# Reading the interface of a Centromere protein X minibinder

The starting design is an 85-residue minibinder whose three helices lie against a largely helical surface of Centromere protein X from Gastropoda.

Target sequence: MSAKGATFKKNTVGAVLEQYFKDKKVSVKGNALILVTELFRVFVKEALSRAADQAKNEGDTRVTIEHFEKILAQLLLDM

Starting design: SSSDEDDEDAARRRNIHKILRKPFLGGLRAAVGPGGKVDEDKVDELIDVLLDASGVYSPEEFVEVTDEVADKVVALLLAAVSASN

The binder's first helix reaches from target Ile65 to Phe40 and beyond, its second meets Leu48 and Phe68, and its third follows the target helix from Lys56 to Leu33. A binder loop runs alongside target Val63.

All structures and outcomes here are computed, not measured. Each mutant carries swaps in the template, the best binder so far, and is compared with it.

## 1. L20R and L77V

Binder Leu20 touches target Phe43 and Leu72, while binder Leu77 rests on target Phe40. Does this mutant bind more tightly than the template?

Prediction: No, far less tightly. It finds no reliable placement. A charge among nonpolar side chains is a plausible cause, though shortening position 77 may also matter.

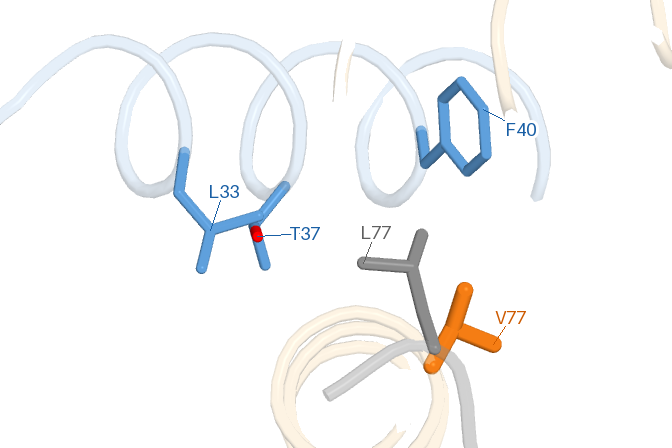
L77V, overlaid on the template's pose near target Leu33, Thr37 and Phe40, with the old side chain gray, the new one orange and target residues blue. Dashes in these pictures mark polar contacts in a single prediction; a bond that most other predictions lack is treated as absent in the text.

## 2. D9A and V69D

Binder Asp9 contacts target Ile65, and binder Val69 contacts target Leu48. Might this mutant be expected to bind more poorly?

Prediction: Yes, much poorer binding is expected. Its position is uncertain. Burying aspartate beside leucine is probably costly, but neither swap is tested alone.

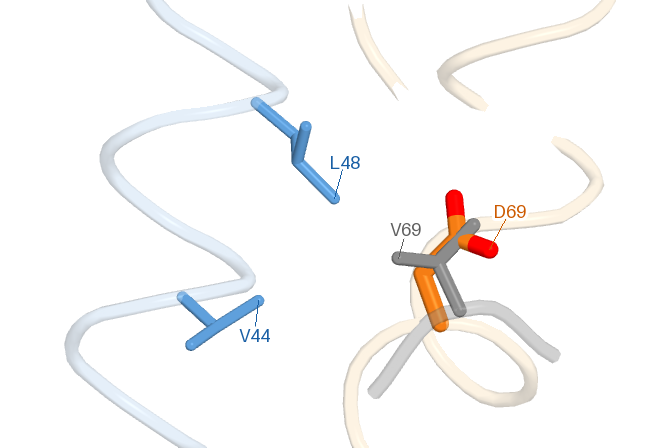
V69D with target Val44 and Leu48.

## 3. G55R and T66S

Binder Gly55 shares a backbone hydrogen bond with target Val63, and binder Thr66 touches target Lys45 and Leu48. Would these swaps mature affinity?

Prediction: No, they erode it. Arg55 meets target Thr64 but loses the hydrogen bond, and Ser66 keeps only target Leu48. The loop may need glycine's flexibility, although the smaller serine could contribute.

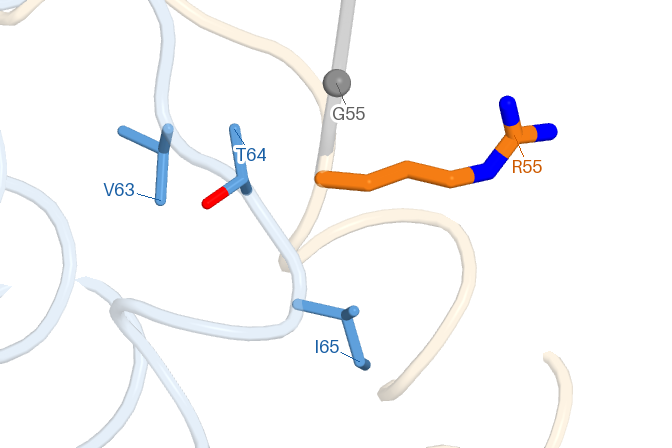
G55R with target Val63, Thr64 and Ile65.

## 4. S58D and L78N

Binder Ser58 grazes target Thr61, Arg62 and Val63, while binder Leu78 lies against target Leu33. Does this mutant bind more tightly?

Prediction: No, far less tightly. No dependable arrangement emerges. Polar asparagine may spoil a hydrophobic contact, though the two effects cannot be separated.

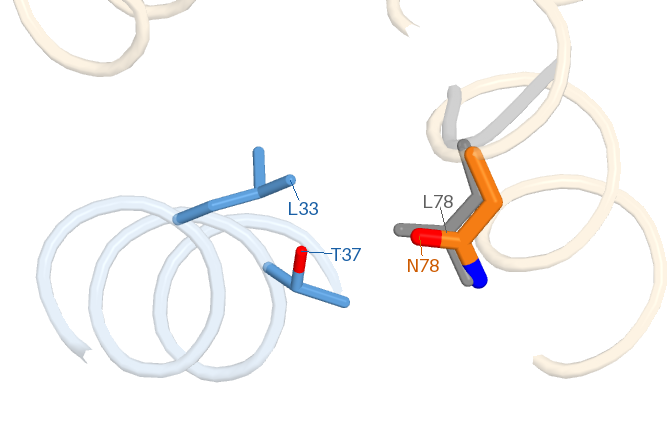
L78N, overlaid on the template's pose, with target Leu33 and Thr37.

## 5. L28W and S54F

Binder Leu28 rests on target Phe40, and Ser54 in the binder loop touches target Thr64. Might binding be poorer?

Prediction: No; it should be far better. Phe54 nestles among target Leu48, Ala51, Val63, Thr64, Ile65 and Phe68, whereas Trp28 only brushes target Phe40. Filling a mostly hydrophobic pocket is the likelier explanation, though neither swap is isolated. Both enter the template.

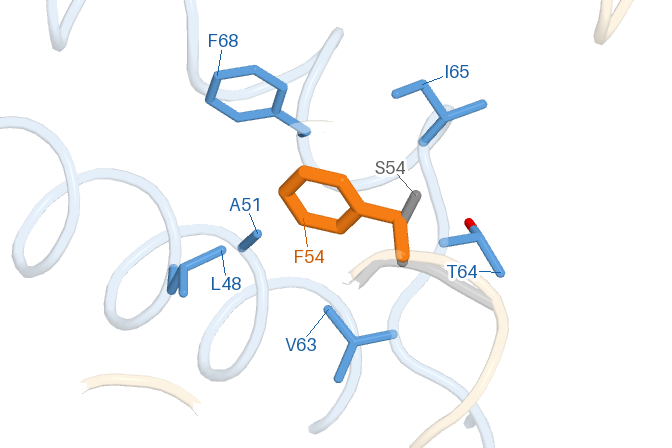
S54F with target Leu48, Ala51, Val63, Thr64, Ile65 and Phe68.

## 6. L20S and G27S

Binder Leu20 now contacts target Phe43 and Phe68, while binder Gly27 hardly reaches target Val36 and Phe40. Would this pair count as affinity-maturing?

Prediction: No, it erodes affinity sharply. The mutant cannot be placed with confidence. Together with mutant 1, this suggests that position 20 needs a nonpolar side chain, although both mutants carry a second swap.

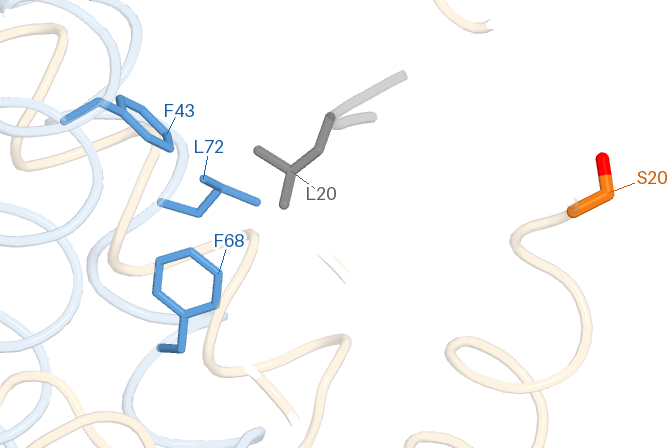
L20S, overlaid on the template's pose, with target Phe43, Phe68 and Leu72.

## 7. G27V and V74I

Binder Gly27 skims target Val36 and Phe40, and binder Val74 touches target Thr37 and Arg41. Does this mutant bind more tightly than the template?

Prediction: No, about as tightly. Both new side chains reach target Phe40, but binder Leu20 loses target Phe43, among other changes. Gains and losses may cancel, and the template stays.

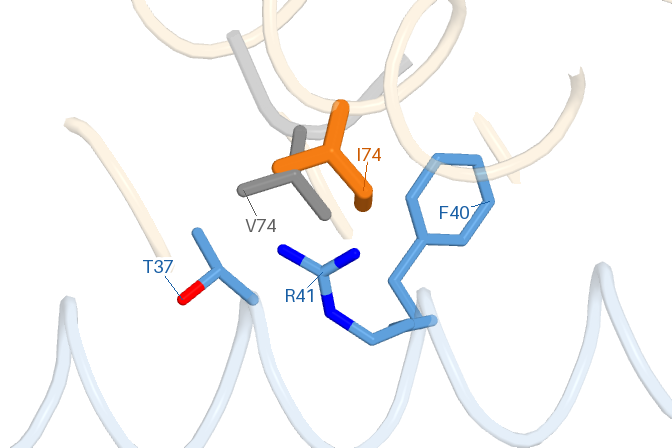
V74I with target Thr37, Phe40 and Arg41.

## 8. I16F and F24L

Binder Ile16 sits among target Ile65, Phe68, Glu69 and Leu72, while binder Phe24 meets target Phe40 and Phe43. Might this mutant bind more poorly?

Prediction: Yes, far more poorly. Phe16 keeps the same neighbours, but the binder shifts. Leu24 lacks the contact with target Phe43, and binder Arg12 loses its salt bridge to target Glu69. Crowding at 16, lost aromatic contact at 24, or both could be responsible.

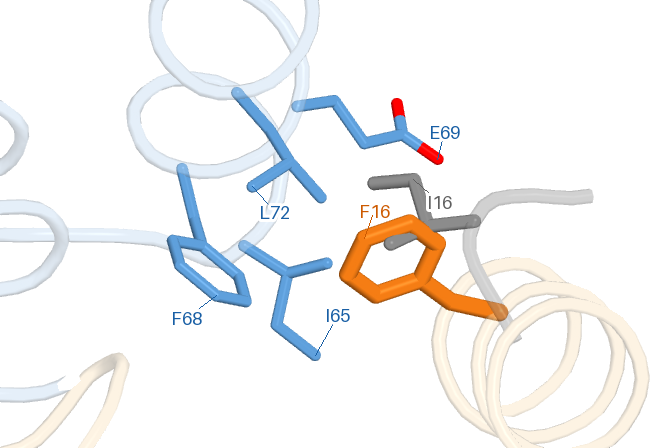
I16F with target Ile65, Phe68, Glu69 and Leu72.

## 9. R12Q

Binder Arg12 lies against target Ile65, Glu66 and Glu69, forming a salt bridge with the last. Would R12Q mature affinity?

Prediction: No, it erodes affinity greatly. Gln12 touches target Ile65 and hydrogen-bonds to Glu69, but the salt bridge is gone. This acidic patch appears to need more than a neutral hydrogen-bond donor.

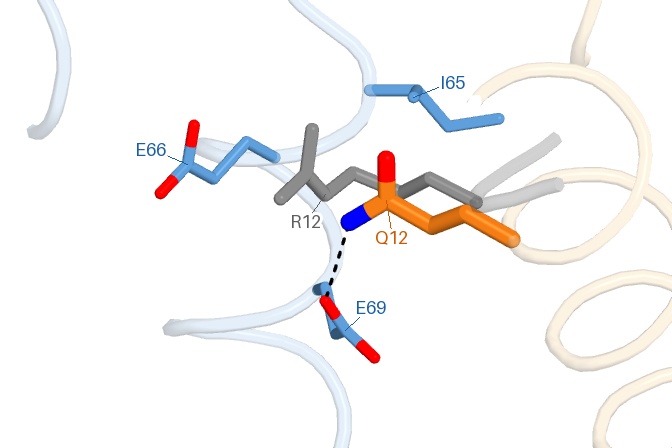
R12Q with target Ile65, Glu66 and Glu69.

## 10. A70W

Ala70, in the binder's third helix, faces target Arg41, Val44 and Lys45. Does the A70W mutant bind more tightly?

Prediction: No, less tightly. Of these partners, Trp70 keeps only Arg41. The salt bridges from binder Asp67 to target Lys45 and binder Asp71 to target Arg41 vanish, probably disrupted by the bulky ring.

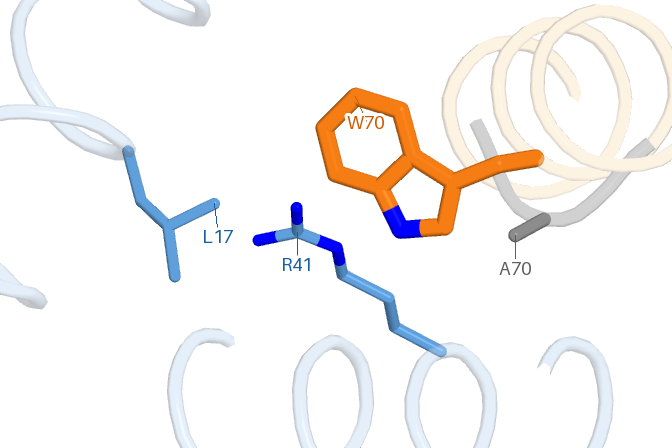
A70W, with the template overlaid on the new pose, beside target Leu17 and Arg41.

## 11. F62M

Phe62, early in the binder's third helix, contacts target Leu48, Ala52 and Val63. Might poorer binding be expected from F62M?

Prediction: No; it should bind better. Met62 keeps those partners, and binder Pro59 regains a contact with target Ala52. Flexible methionine may fit this nonpolar surface more comfortably than a rigid ring. The swap joins the template.

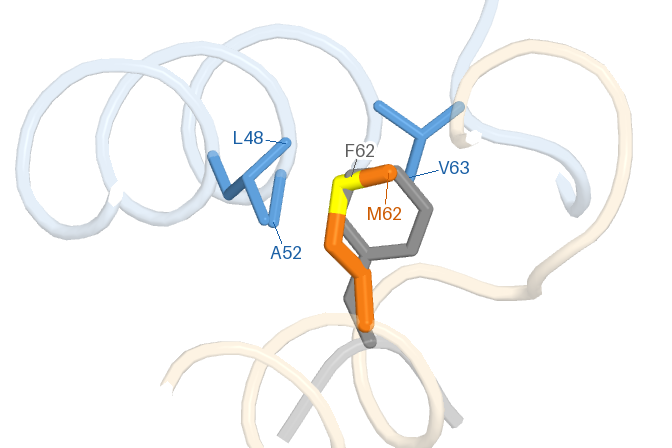
F62M with target Leu48, Ala52 and Val63.

## 12. I16D

Binder Ile16 is tucked against target Ile65, Phe68, Glu69 and Leu72. Would I16D be considered affinity-maturing?

Prediction: No, affinity falls steeply. Asp16 merely grazes target Ile65, and the binder moves, pulling its Arg12 from the acidic patch. A carboxylate probably suits neither the hydrophobic neighbours nor target Glu69.

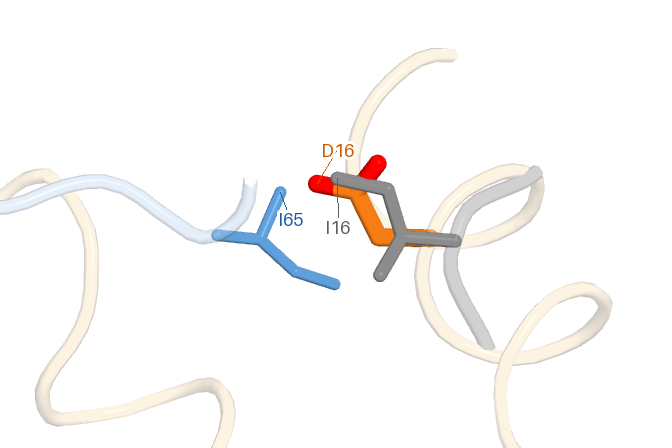
I16D, with the template overlaid on the new pose, beside target Ile65.

## 13. I19L and A70Y

Binder Ile19 touches target Leu72, and binder Ala70 meets target Arg41, Val44 and Lys45. Does this mutant hold the target more tightly?

Prediction: No, less tightly. Leu19 scarcely reaches target Leu72, Tyr70 leans on target Phe40 and Arg41, and binder Asp71 loses its salt bridge. This resembles the effect of tryptophan, though I19L may share the blame.

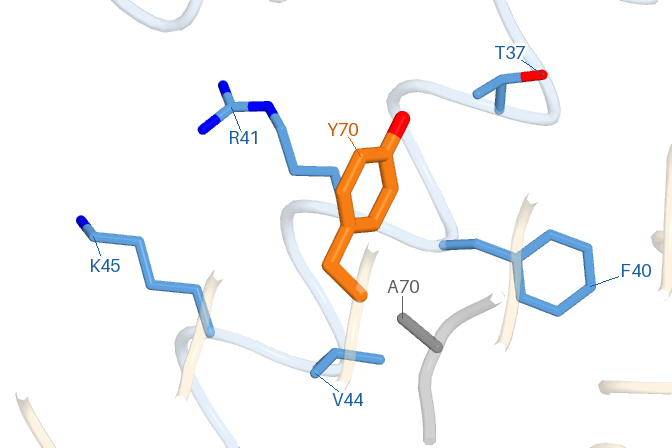
A70Y with target Thr37, Phe40, Arg41, Val44 and Lys45.

## 14. R12K and A70T

Binder Arg12 touches target Ile65 and now forms salt bridges with Glu66 and Glu69. Binder Ala70 faces target Arg41, Val44 and Lys45. Might this mutant bind more poorly?

Prediction: Yes, poorer binding is expected. Thr70 keeps alanine's partners, while Lys12 loses target Ile65 and the salt bridges. Arginine's broad guanidinium group may matter beyond its charge, though a cost from threonine remains possible.

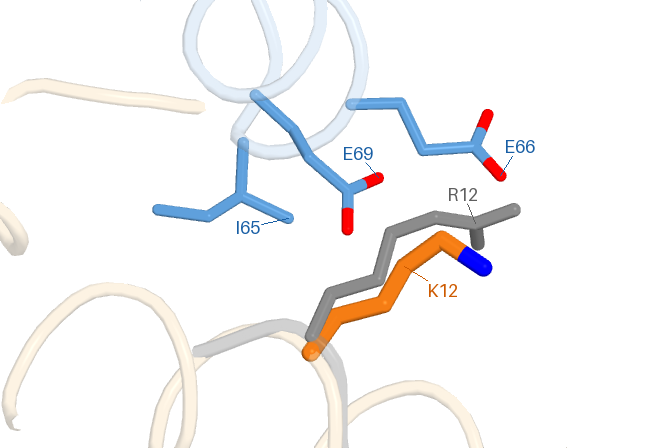
R12K with target Ile65, Glu66 and Glu69.

## 15. V63G and A70E

The binder's own Val63 lightly brushes target Ala52, and its Ala70 sits by target Arg41, Val44 and Lys45. Would these swaps mature affinity?

Prediction: No, affinity stays roughly flat. Glu70 adds salt bridges to target Arg41 and Lys45, while Gly63 makes no lasting contact. Desolvating the charges, or placing glycine in a helix, may offset any gain. Neither swap is kept.

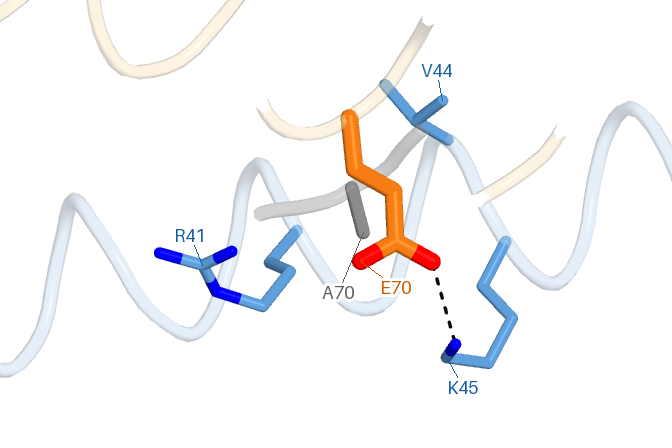
A70E with target Arg41, Val44 and Lys45.

## 16. G27Q and W28L

Binder Gly27 makes only glancing contact with target Val36 and Phe40, as binder Trp28 does with Phe40. Does this mutant bind more tightly than the template?

Prediction: Yes, more tightly. Gln27 lies against target Leu39 and Phe40, and the restored Leu28 meets target Val36 and Phe40. Fuller coverage of this nonpolar patch probably helps, though the credit cannot be divided. Both swaps are kept.

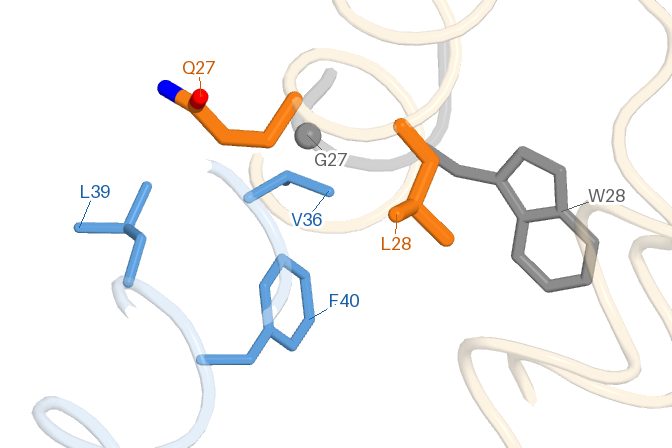
G27Q and W28L with target Val36, Leu39 and Phe40.

## What the target wants

Mutant 16 is the best overall. It differs from the start by G27Q, S54F and F62M, and is predicted to bind far better, with a confidently modelled interface.

Final design: SSSDEDDEDAARRRNIHKILRKPFLGQLRAAVGPGGKVDEDKVDELIDVLLDAFGVYSPEEMVEVTDEVADKVVALLLAAVSASN

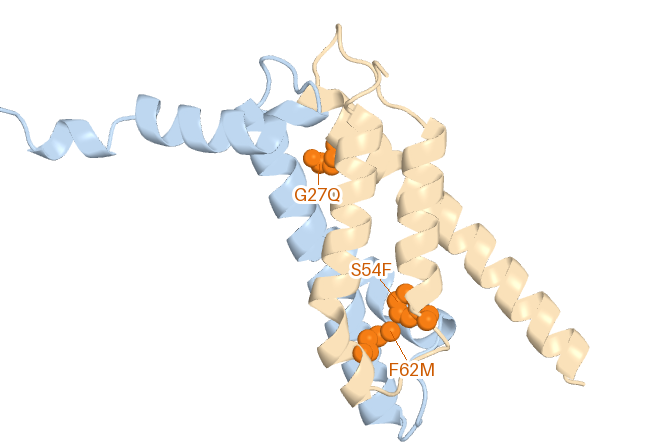
The final complex, with the target pale blue, the binder pale orange and side chains that differ from the start as orange spheres.

The predictions favor a broad hydrophobic face on the binder: Ile16, Leu20 and Phe24 against the target's phenylalanines, aromatic Phe54 in the pocket between target Leu48 and Phe68, and flexible Met62 nearby. They also favor binder Gln27 and Leu28 over target Phe40, with nonpolar residues at binder positions 69, 77 and 78. Many of these preferences rest on paired swaps and remain tentative.

Around that face, the favored binders keep Arg12 at the target's acidic patch, Gly55 for backbone pairing, and Asp67 and Asp71 opposite target Lys45 and Arg41. The predictions argue against replacing Arg12, placing large rings at binder position 70, or putting charged or small polar side chains into the hydrophobic core of the interface.